# Antibody variants against a Streptomyces acyl carrier protein

The target was an acyl carrier protein from Streptomyces.

Target sequence: MFDEMRSQMSQTPGTENGADRIPELWAEVLGAGSDPNLGFLENGGDSFRALTLSTRIHEETGVEIDFLDILESENVHALRDLLRSAADSS

Starting antibody Fv, with residues numbered sequentially along each chain: VH: EVQLVQSGAEVKKPGSSVKVSCKASGGNFRNSIISWVRQAPGQGLEWMGVILPLYGLADYAQKFQGRVTITADESTSTAYMELSSLRSEDTAVYYCARSENPYSFLYILYWGQGTLVTVSS VL: NFMLTQPHSVSESPGKTVTISCTRSSGSIGTSYVQWYQQRPGSAPTTVIYRNSNRASGVPDRFSGSIDSSSNSASLTISGLKTEDEADYYCQSFDPQLPQKVFGGGTKLTVL

Predicted starting complex, target first:
């Protein structure tokens, strides 16, 4: 029941599809050789690459992610979780 | 109403530097994004670089790395583009261009009137 | 890195419709928004279309933008052509790998 209530409260069709796009968008910005288990900065990210990724996420999902939070992401999965959390708050 | 007013035309010798100013009015300069784009005579538009005044963050096209510096002064709502080691190929009209917020980083909404820089001996 | 290719020139009569294409050389046109800028002779560019299909403030609704994934291109369509539409038109997209803005080569529109 709790999981059903969460699922109903979080139903935004594009948000689920948007989270699935995160690995591709991450690789678009950092390059195909990026390591999904390393952080954004550890993969050679910088402020403008983070801004680019923030903008691309917003373009694809409508969700606003502060590029500073992208800079601090410890791996691609942390960014997916950040997107899901931001989408639920909006 | 957003306006971008640039400094006047300049004639420069090869090897020198030029600094073009772009004064913004209207909107929120601090949160905006200022790009620089040039156009050589009879040629198309060429992106040079960008600044986010809020963070003091600038980035440049690979072609101009090491020769261009883009800065902003929040107190005067003015952006600057300085291009060094000028050559005749740098003769162009230089435009500043503005986007309103970080999520509009990828496109331009407003253009300055342009500044002609002529590099000749 | 990709290029945006536009026809060098197009022409059409007043009152007719013209379409200006912008073809992306590699990667999908749909991965980044496309913008369109108008530049009348002797003037600075002005923004006509942003984010594929949105008109900038003050732009008449006879200007429209679209994306076609099958031809990997964007299009600017101008209906009800007027002589004041005679200008150069540039498409622009974004390469996230660099990152930087990428401009097409421009198209001269002549209204005969």
């Amino acid at each position: 029941m709790f999981d059903e209530m969460r699922s109903q409260m979080s139903q935004t069709p594009g948000t689920e599809n948007g989270a699935d796009r995160i690995p591709e968008l991450w690789a678009e910005v950092l390059g195909a050789g990026s390591d999904p288990n390393l952080g954004f900065l550890e993969n050679g990210g910088d402020s403008f690459r983070a801004l680019t990724l923030s903008t691309r996420i917003h373009e694809e999902t409508g969700v606003e992610i502060d590029f500073l939070d992208i800079l601090e992401s410890e791996n691609v999965h942390a960014l997916r979780d950040l997107l899901r959390s931001a989408a639920d708050s909006s | 109403e957003v306006q971008l007013v640039q400094s006047g035309a300049e004639v420069k010798k090869p090897g020198s530097s030029v600094k073009v100013s772009c004064k913004a009015s209207g909107g929120n300069f601090r949160n905006s994004i200022i790009s620089w784009v040039r156009q050589a005579p009879g040629q198309g538009l060429e992106w040079m670089g960008v600044i986010l005044p809020l963070y003091g963050l600038a980035d440049y096209a690979q072609k101009f790395q090491g020769r261009v510096t883009i800065t902003a002064d929040e107190s005067t709502s003015t952006a600057y583009m300085e291009l060094s080691s000028l050559r005749s190929e740098d003769t162009a009209v230089y435009y500043c261009a503005r986007s309103e917020n970080p999520y509009s980083f990828l496109y331009i909404l407003y253009w300055g009137q342009g500044t002609l820089v002529t590099v000749s001996s | 890195n990709f290029m945006l290719t536009q026809p060098h020139s197009v022409s059409e009569s007043p009152g007719k419709t013209v379409t200006i294409s912008c073809t992306r050389s590699s990667g999908s046109i749909g991965t980044s928004y496309v913008q369109w800028y108008q530049q009348r002779p002797g003037s600075a560019p002005t923004t006509v279309i942003y984010r594929n299909s949105n008109r900038a403030s003050g732009v008449p609704d006879r200007f429209s933008g679209s994306i076609d994934s099958s031809s990997n291109s964007a299009s600017l369509t101008i209906s009800g052509l007027k002589t004041e539409d005679e200008a150069d038109y540039y498409c622009q997209s974004f390469d996230p790998q660099l990152p930087q803005k990428v401009f097409g080569g421009g198209t001269k529109l002549t209204v005969l």

All structures and effects on binding described here were predicted by computation, not measured.

## 1. Heavy L106->F

Predicted affinity increased with heavy L106->F, in CDR-H3. The leucine had rested against target T55 alone, whereas the phenylalanine also reached T52, R56 and E59 along the same helix. These residues are polar, but their side chains contain carbon atoms that a broad ring can cover, which probably explained the gain. This candidate became the incumbent, the design on which further mutations were made.

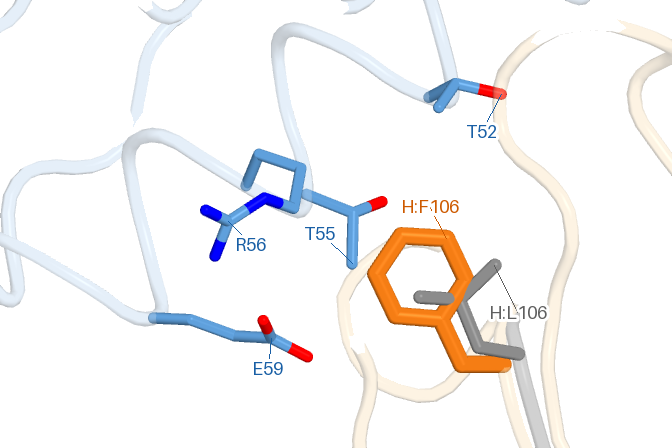
Heavy L106->F beside target T52, T55, R56 and E59, with the old binder laid onto the new pose; the old side chain is gray, the new one orange and the target residues blue. In every panel, a dashed line is a polar contact in that particular model; the text counts only contacts that most of the models share.

## 2. Heavy L52->Q

The CDR-H2 mutation heavy L52->Q decreased predicted affinity. In the incumbent, the leucine lay against a hydrophobic patch formed by target F48, L51 and F67, of which glutamine kept only F67. A polar amide was likely a poor match for that oily surface, and the leucine stayed.

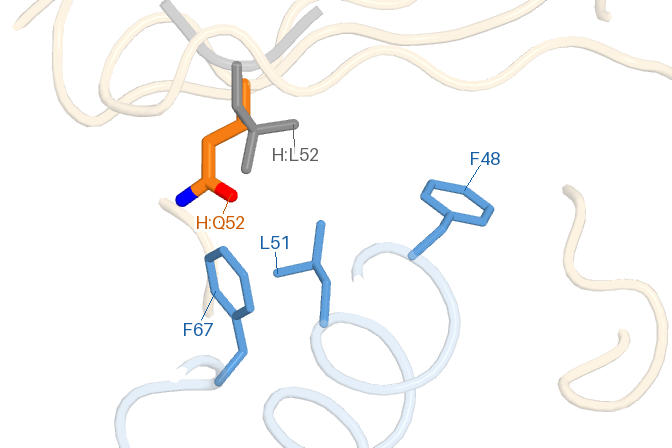
Heavy L52->Q with target F48, L51 and F67.

## 3. Heavy Y55->V

With heavy Y55->V, also in CDR-H2, predicted affinity fell sharply. The tyrosine had leaned on target F67 and L68, while the valine candidate could not be placed on the target with confidence. Its contacts were therefore uncertain, but a short, branched side chain plausibly lacked the reach of the ring. The incumbent stood.

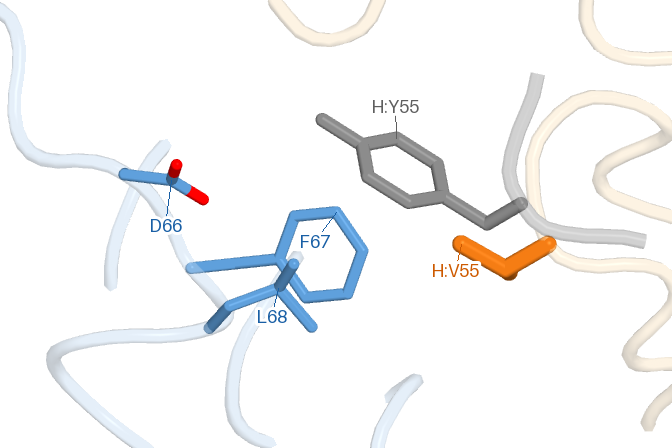
Heavy Y55->V near target D66, F67 and L68.

## 4. Heavy L57->I and heavy Y107->F

Pairing heavy L57->I in CDR-H2 with heavy Y107->F in CDR-H3 lowered predicted affinity, so neither was kept. Isoleucine preserved the leucine's contacts with target F48 and F67 but lost S47. Heavy position 107 had no consistent target partner with either ring. Branching closer to the backbone at 57 may have spoiled the fit, although the two mutations were not tested separately.

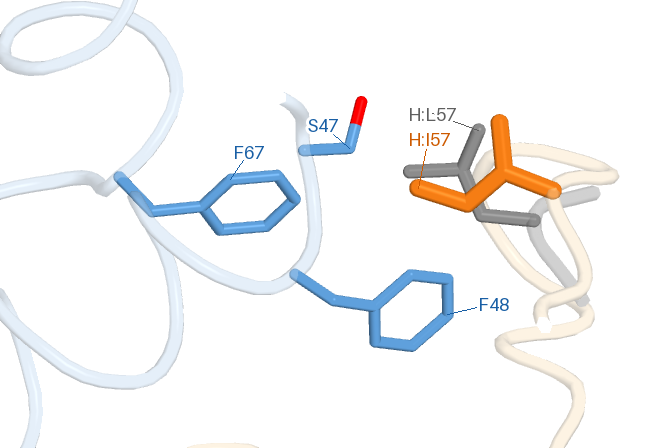
Heavy L57->I with target S47, F48 and F67.

## 5. Heavy E100->L

Heavy E100->L, in CDR-H3, reduced predicted affinity and was dropped. Neither glutamate nor leucine engaged the target consistently, so the contacts did not explain the result. An indirect effect on the loop's shape or charge was one possibility.

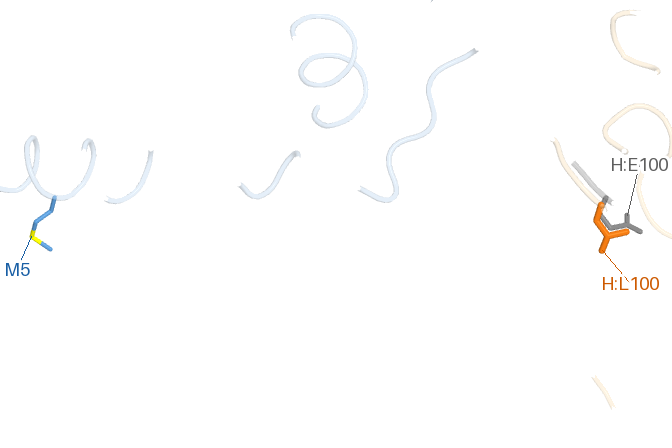
Heavy E100->L, shown with target M5.

## 6. Heavy N101->G and light S57->T

Predicted affinity decreased when heavy N101->G in CDR-H3 was combined with light S57->T in CDR-L2. Neither original residue had a persistent contact with the target, nor did the new threonine. The glycine grazed target L68, and the antibody sat in a different pose. Glycine allows more backbone freedom and may have loosened the loop, but its share of the loss could not be isolated. Both mutations were discarded.

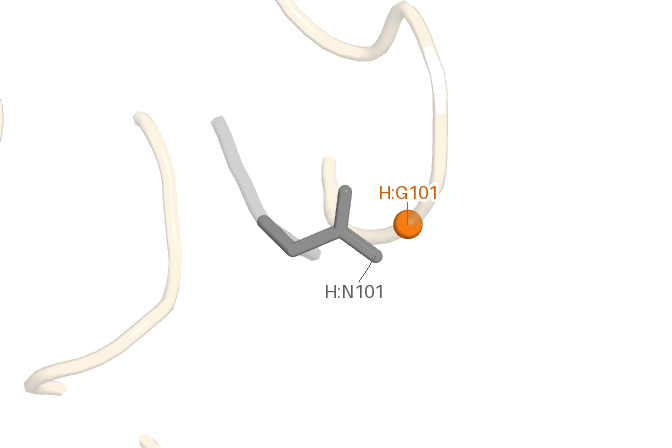
Heavy N101->G, with the old binder laid onto the new pose and no target residue close enough to draw.

## 7. Light P96->L

Light P96->L, in CDR-L3, produced a large increase in predicted affinity. Proline had met only target E28; leucine held that contact and extended to T52 and R56. Nearby, heavy F105 gained target T52 as light F94 lost it, and light Q97 settled against target V29. The longer hydrophobic side chain seemed to bridge two helical stretches of the target. This candidate became the incumbent.

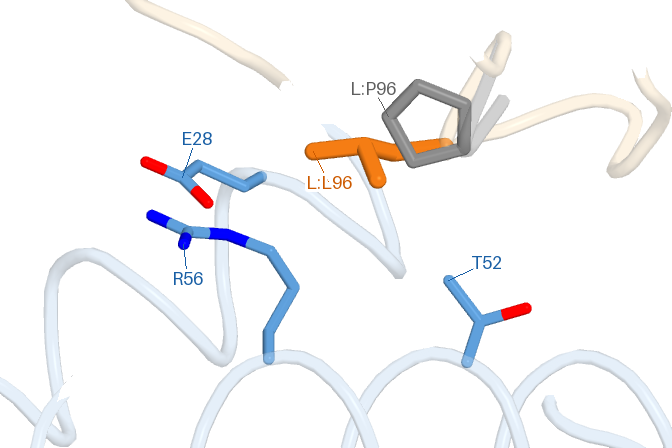
Light P96->L among target E28, T52 and R56.

## 8. Heavy Y103->F and heavy F106->N

Two CDR-H3 mutations, heavy Y103->F and heavy F106->N, together decreased predicted affinity. At 103, phenylalanine retained target H58 and E64 and added I65. At 106, asparagine kept target T55 and made a hydrogen bond to E59, but gave up T52 and R56. Contact with target T52 also passed from heavy F105 back to light F94. The new bond may have been too little to repay the lost ring, though either mutation could have contributed. The incumbent was retained.

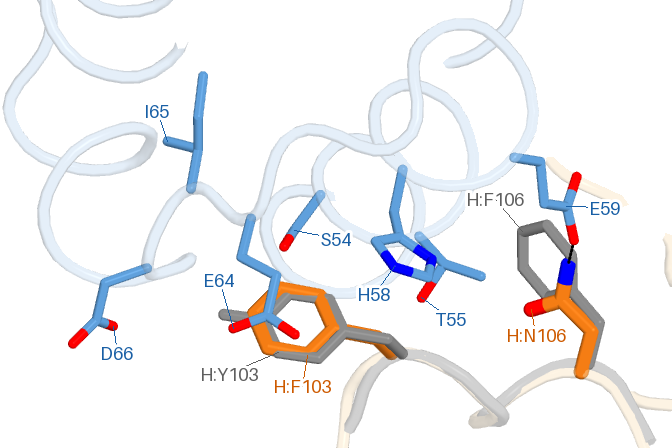
Heavy Y103->F and heavy F106->N with target residues including T55, H58, E59, E64 and I65.

## 9. Heavy F105->T

Predicted affinity went down with heavy F105->T, in CDR-H3. The phenylalanine had covered target F48, L51 and T52, and threonine exchanged all of that for a hydrogen bond to T55. Burying this largely hydrophobic surface was apparently worth more than the polar link, and the mutation was left behind.

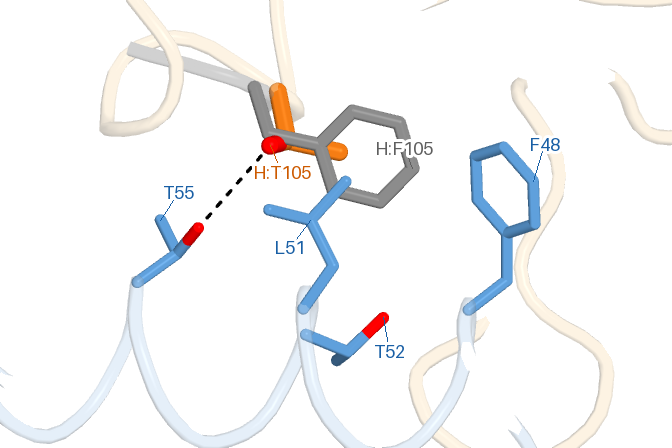
Heavy F105->T beside target F48, L51, T52 and T55.

## 10. Heavy F106->Y and light L96->K

The candidate carrying heavy F106->Y and light L96->K showed a steep decrease in predicted affinity and was set aside. In the incumbent, both positions contacted target T52 and R56, but no reliable binding arrangement emerged for the variant. Lysine may have brought a positive charge too near target R56, or the tyrosine hydroxyl may have lacked room. The paired change could not distinguish these explanations.

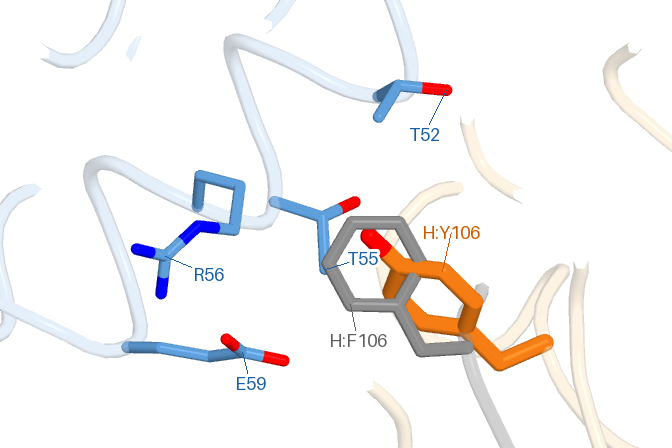
Heavy F106->Y with target T52, T55, R56 and E59.

## 11. Heavy A58->T

Heavy A58->T, in CDR-H2, greatly decreased predicted affinity. Alanine and threonine each made only glancing contact with target F48, so the contacts offered no explanation for so large a loss. The incumbent kept its alanine.

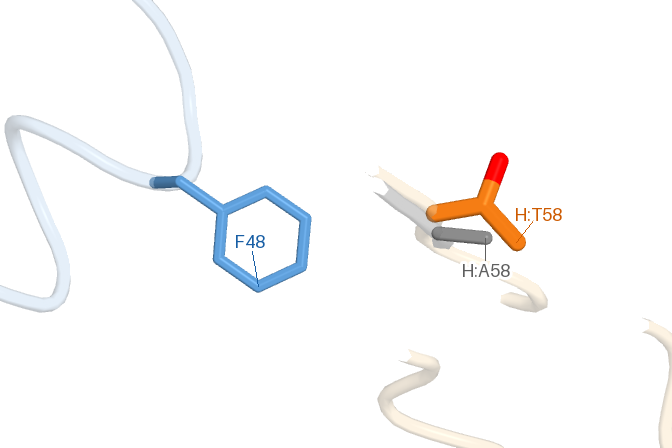
Heavy A58->T next to target F48.

## 12. Heavy F105->L and light Y33->S

Predicted affinity rose with heavy F105->L in CDR-H3 and light Y33->S in CDR-L1. Leucine maintained the phenylalanine's contacts with target F48, L51 and T52 and added T55. Where the light-chain tyrosine had simply rested against target E59, serine formed hydrogen bonds to it, including a backbone bond.

The surroundings shifted too. Light T31 gained a backbone hydrogen bond to target R56, light F94 regained target T52, and light L96 took over target V29 from light Q97, while heavy L52 lost target F48. Smaller side chains may have let the loops seat more closely, but neither mutation could be credited alone. Both entered the incumbent.

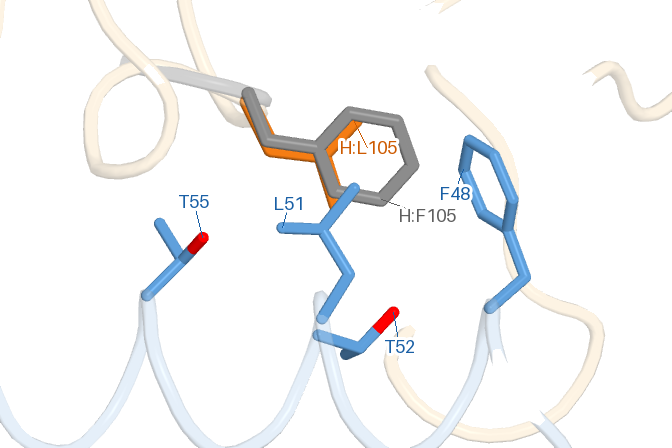
Heavy F105->L with target F48, L51, T52 and T55.

## 13. Heavy I33->G

Removing a CDR-H1 side chain through heavy I33->G decreased predicted affinity. Isoleucine had only brushed target L51, and glycine made no lasting contact. The wider losses were in CDR-H2, where heavy L52 and L57 both lost target F67 and heavy Y55 lost target L68. This suggested that the isoleucine braced the neighboring loop. It stayed in place.

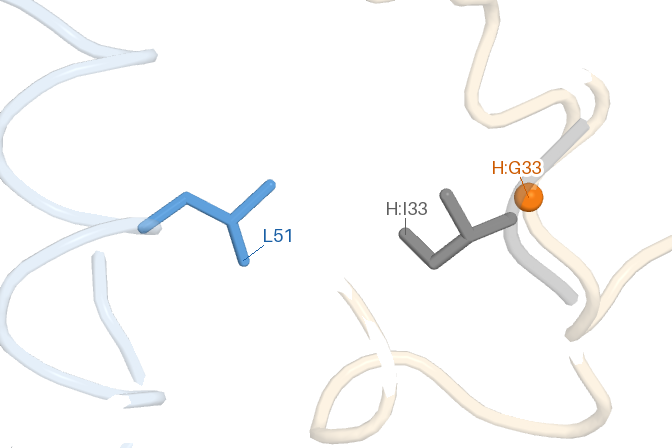
Heavy I33->G near target L51.

## 14. Light L98->I

Light L98->I, in CDR-L3, left predicted affinity essentially unchanged. The leucine residue had a backbone hydrogen bond to target R49, whereas isoleucine only skimmed that arginine. The bond apparently added little net benefit, or its loss was offset. The incumbent continued with leucine.

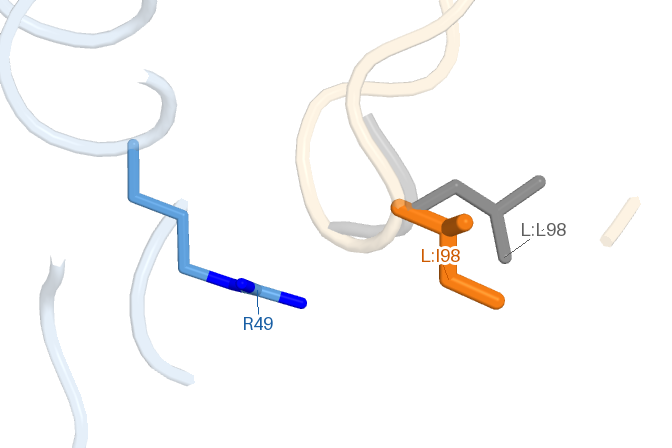
Light L98->I beside target R49.

## 15. Heavy P102->I

Predicted affinity held about level after heavy P102->I, in CDR-H3. Both residues made only marginal contact with target L51 and T55. Elsewhere, heavy L52 recovered target F48 and light L96 lost target R56, shifts that may have cancelled out. The mutation was not carried forward.

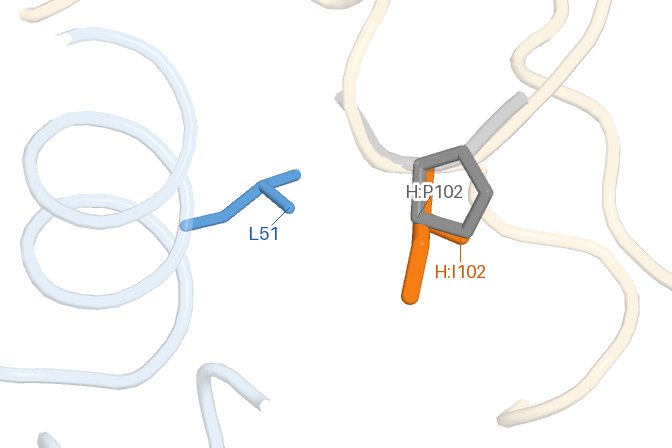
Heavy P102->I with target L51.

## 16. Heavy L57->Y and light L96->R

A large decrease in predicted affinity followed heavy L57->Y and light L96->R. The heavy-chain leucine had sat against target S47, F48 and F67, and the light-chain leucine against target E28, V29, T52 and R56. The variant's pose was too uncertain to assign contacts. Tyrosine could have crowded its site, and arginine could have been repelled by target R56. Candidate 10 had also put a positive charge at light 96, but likewise alongside another mutation, so charge remained only a suspect. The incumbent held.

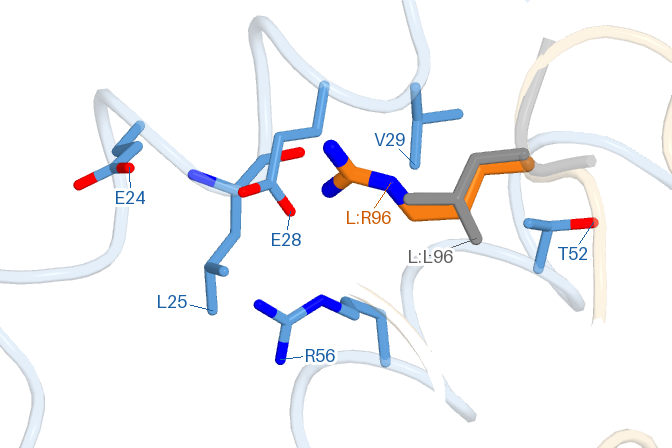
Light L96->R, with the variant laid onto the earlier design's pose, near target residues including E28, V29, T52 and R56.

## 17. Heavy F106->L

Reverting to the starting residue with heavy F106->L lowered predicted affinity. The ring's contacts with target T52, T55, R56 and E59 shrank to T55 alone, mirroring the first candidate. Light S33 also lost a hydrogen bond to target E59, light F94 lost target T52, and target V29 passed from light L96 to light Q97. The phenylalanine thus appeared to support light-chain contacts as well as its own, and it was kept.

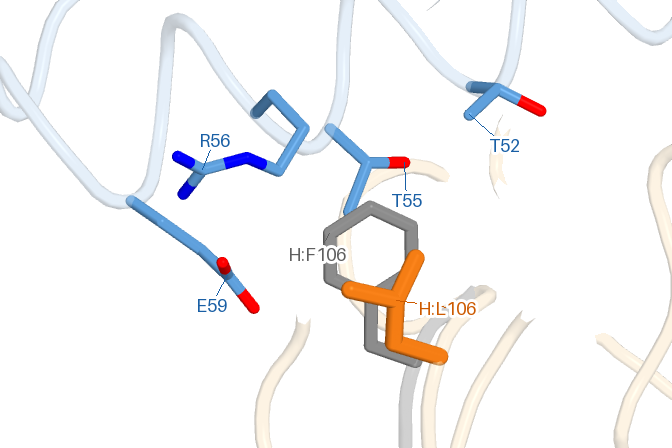
Heavy F106->L alongside target T52, T55, R56 and E59.

## 18. Heavy A58->I

Heavy A58->I made no appreciable difference to predicted affinity and was not adopted. The alanine's faint contact with target F48 disappeared, and heavy L52 lost target F67. Isoleucine is larger than threonine and branches at the same carbon, so bulk or branching alone could not account for the loss in candidate 11. Threonine's hydroxyl might have mattered, but the contacts did not show how.

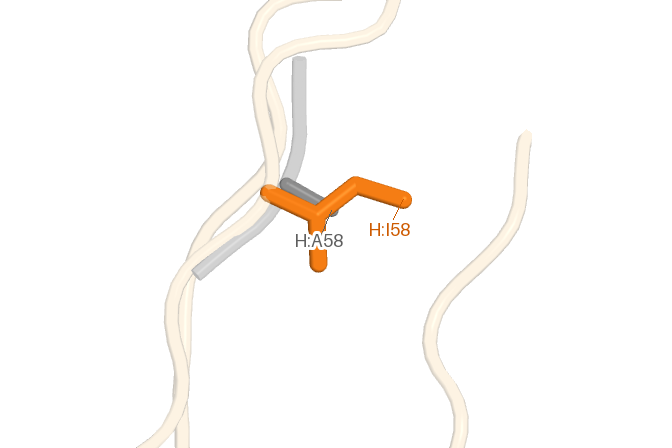
Heavy A58->I, with no target residue near enough to draw.

## The final design and what the predictions favored

The best design was candidate 12, which carried heavy F105->L, heavy L106->F, light Y33->S and light P96->L. Its predicted affinity was far higher than that of the starting antibody, and its interface was modelled with confidence.

Final sequence: VH: EVQLVQSGAEVKKPGSSVKVSCKASGGNFRNSIISWVRQAPGQGLEWMGVILPLYGLADYAQKFQGRVTITADESTSTAYMELSSLRSEDTAVYYCARSENPYSLFYILYWGQGTLVTVSS VL: NFMLTQPHSVSESPGKTVTISCTRSSGSIGTSSVQWYQQRPGSAPTTVIYRNSNRASGVPDRFSGSIDSSSNSASLTISGLKTEDEADYYCQSFDLQLPQKVFGGGTKLTVL

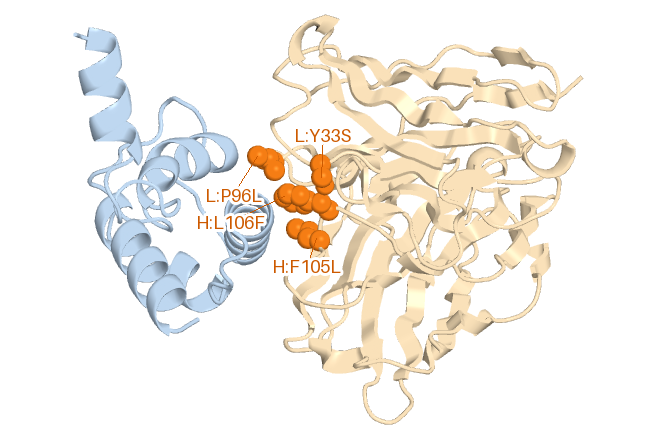
The final complex, with the target pale blue, the antibody pale orange and the side chains that differ from the start as orange spheres.

The predictions favored hydrophobic cover along the target helix from F48 to E59. The clearest preferences, each isolated by a single mutation, were for phenylalanine over leucine at heavy 106 and for leucine over proline at light 96. Heavy 105 was well served by leucine or phenylalanine. Around target F48, L51, F67 and L68, the favored arrangement was leucine at heavy 52, a large aromatic at heavy 55 and, less certainly, leucine at heavy 57, with heavy I33 probably supporting them.

Polar contacts complemented this core. In the final model, target E59 formed hydrogen bonds with light S33 and a salt bridge with light R51, while light T31, Q97 and L98 made backbone hydrogen bonds with target R56 or R49. The small serine at light 33 was favored in company with heavy L105.

The predictions argued against trading hydrophobic contact for a polar side chain at heavy 52, 105 and probably 106, even when a hydrogen bond was gained. They also disfavored valine at heavy 55 and possibly positive charge at light 96. Little direct contact was no guarantee of freedom: isoleucine was tolerated at heavy 58 and 102, but glycine at heavy 33, threonine at heavy 58 and leucine at heavy 100 each decreased predicted affinity.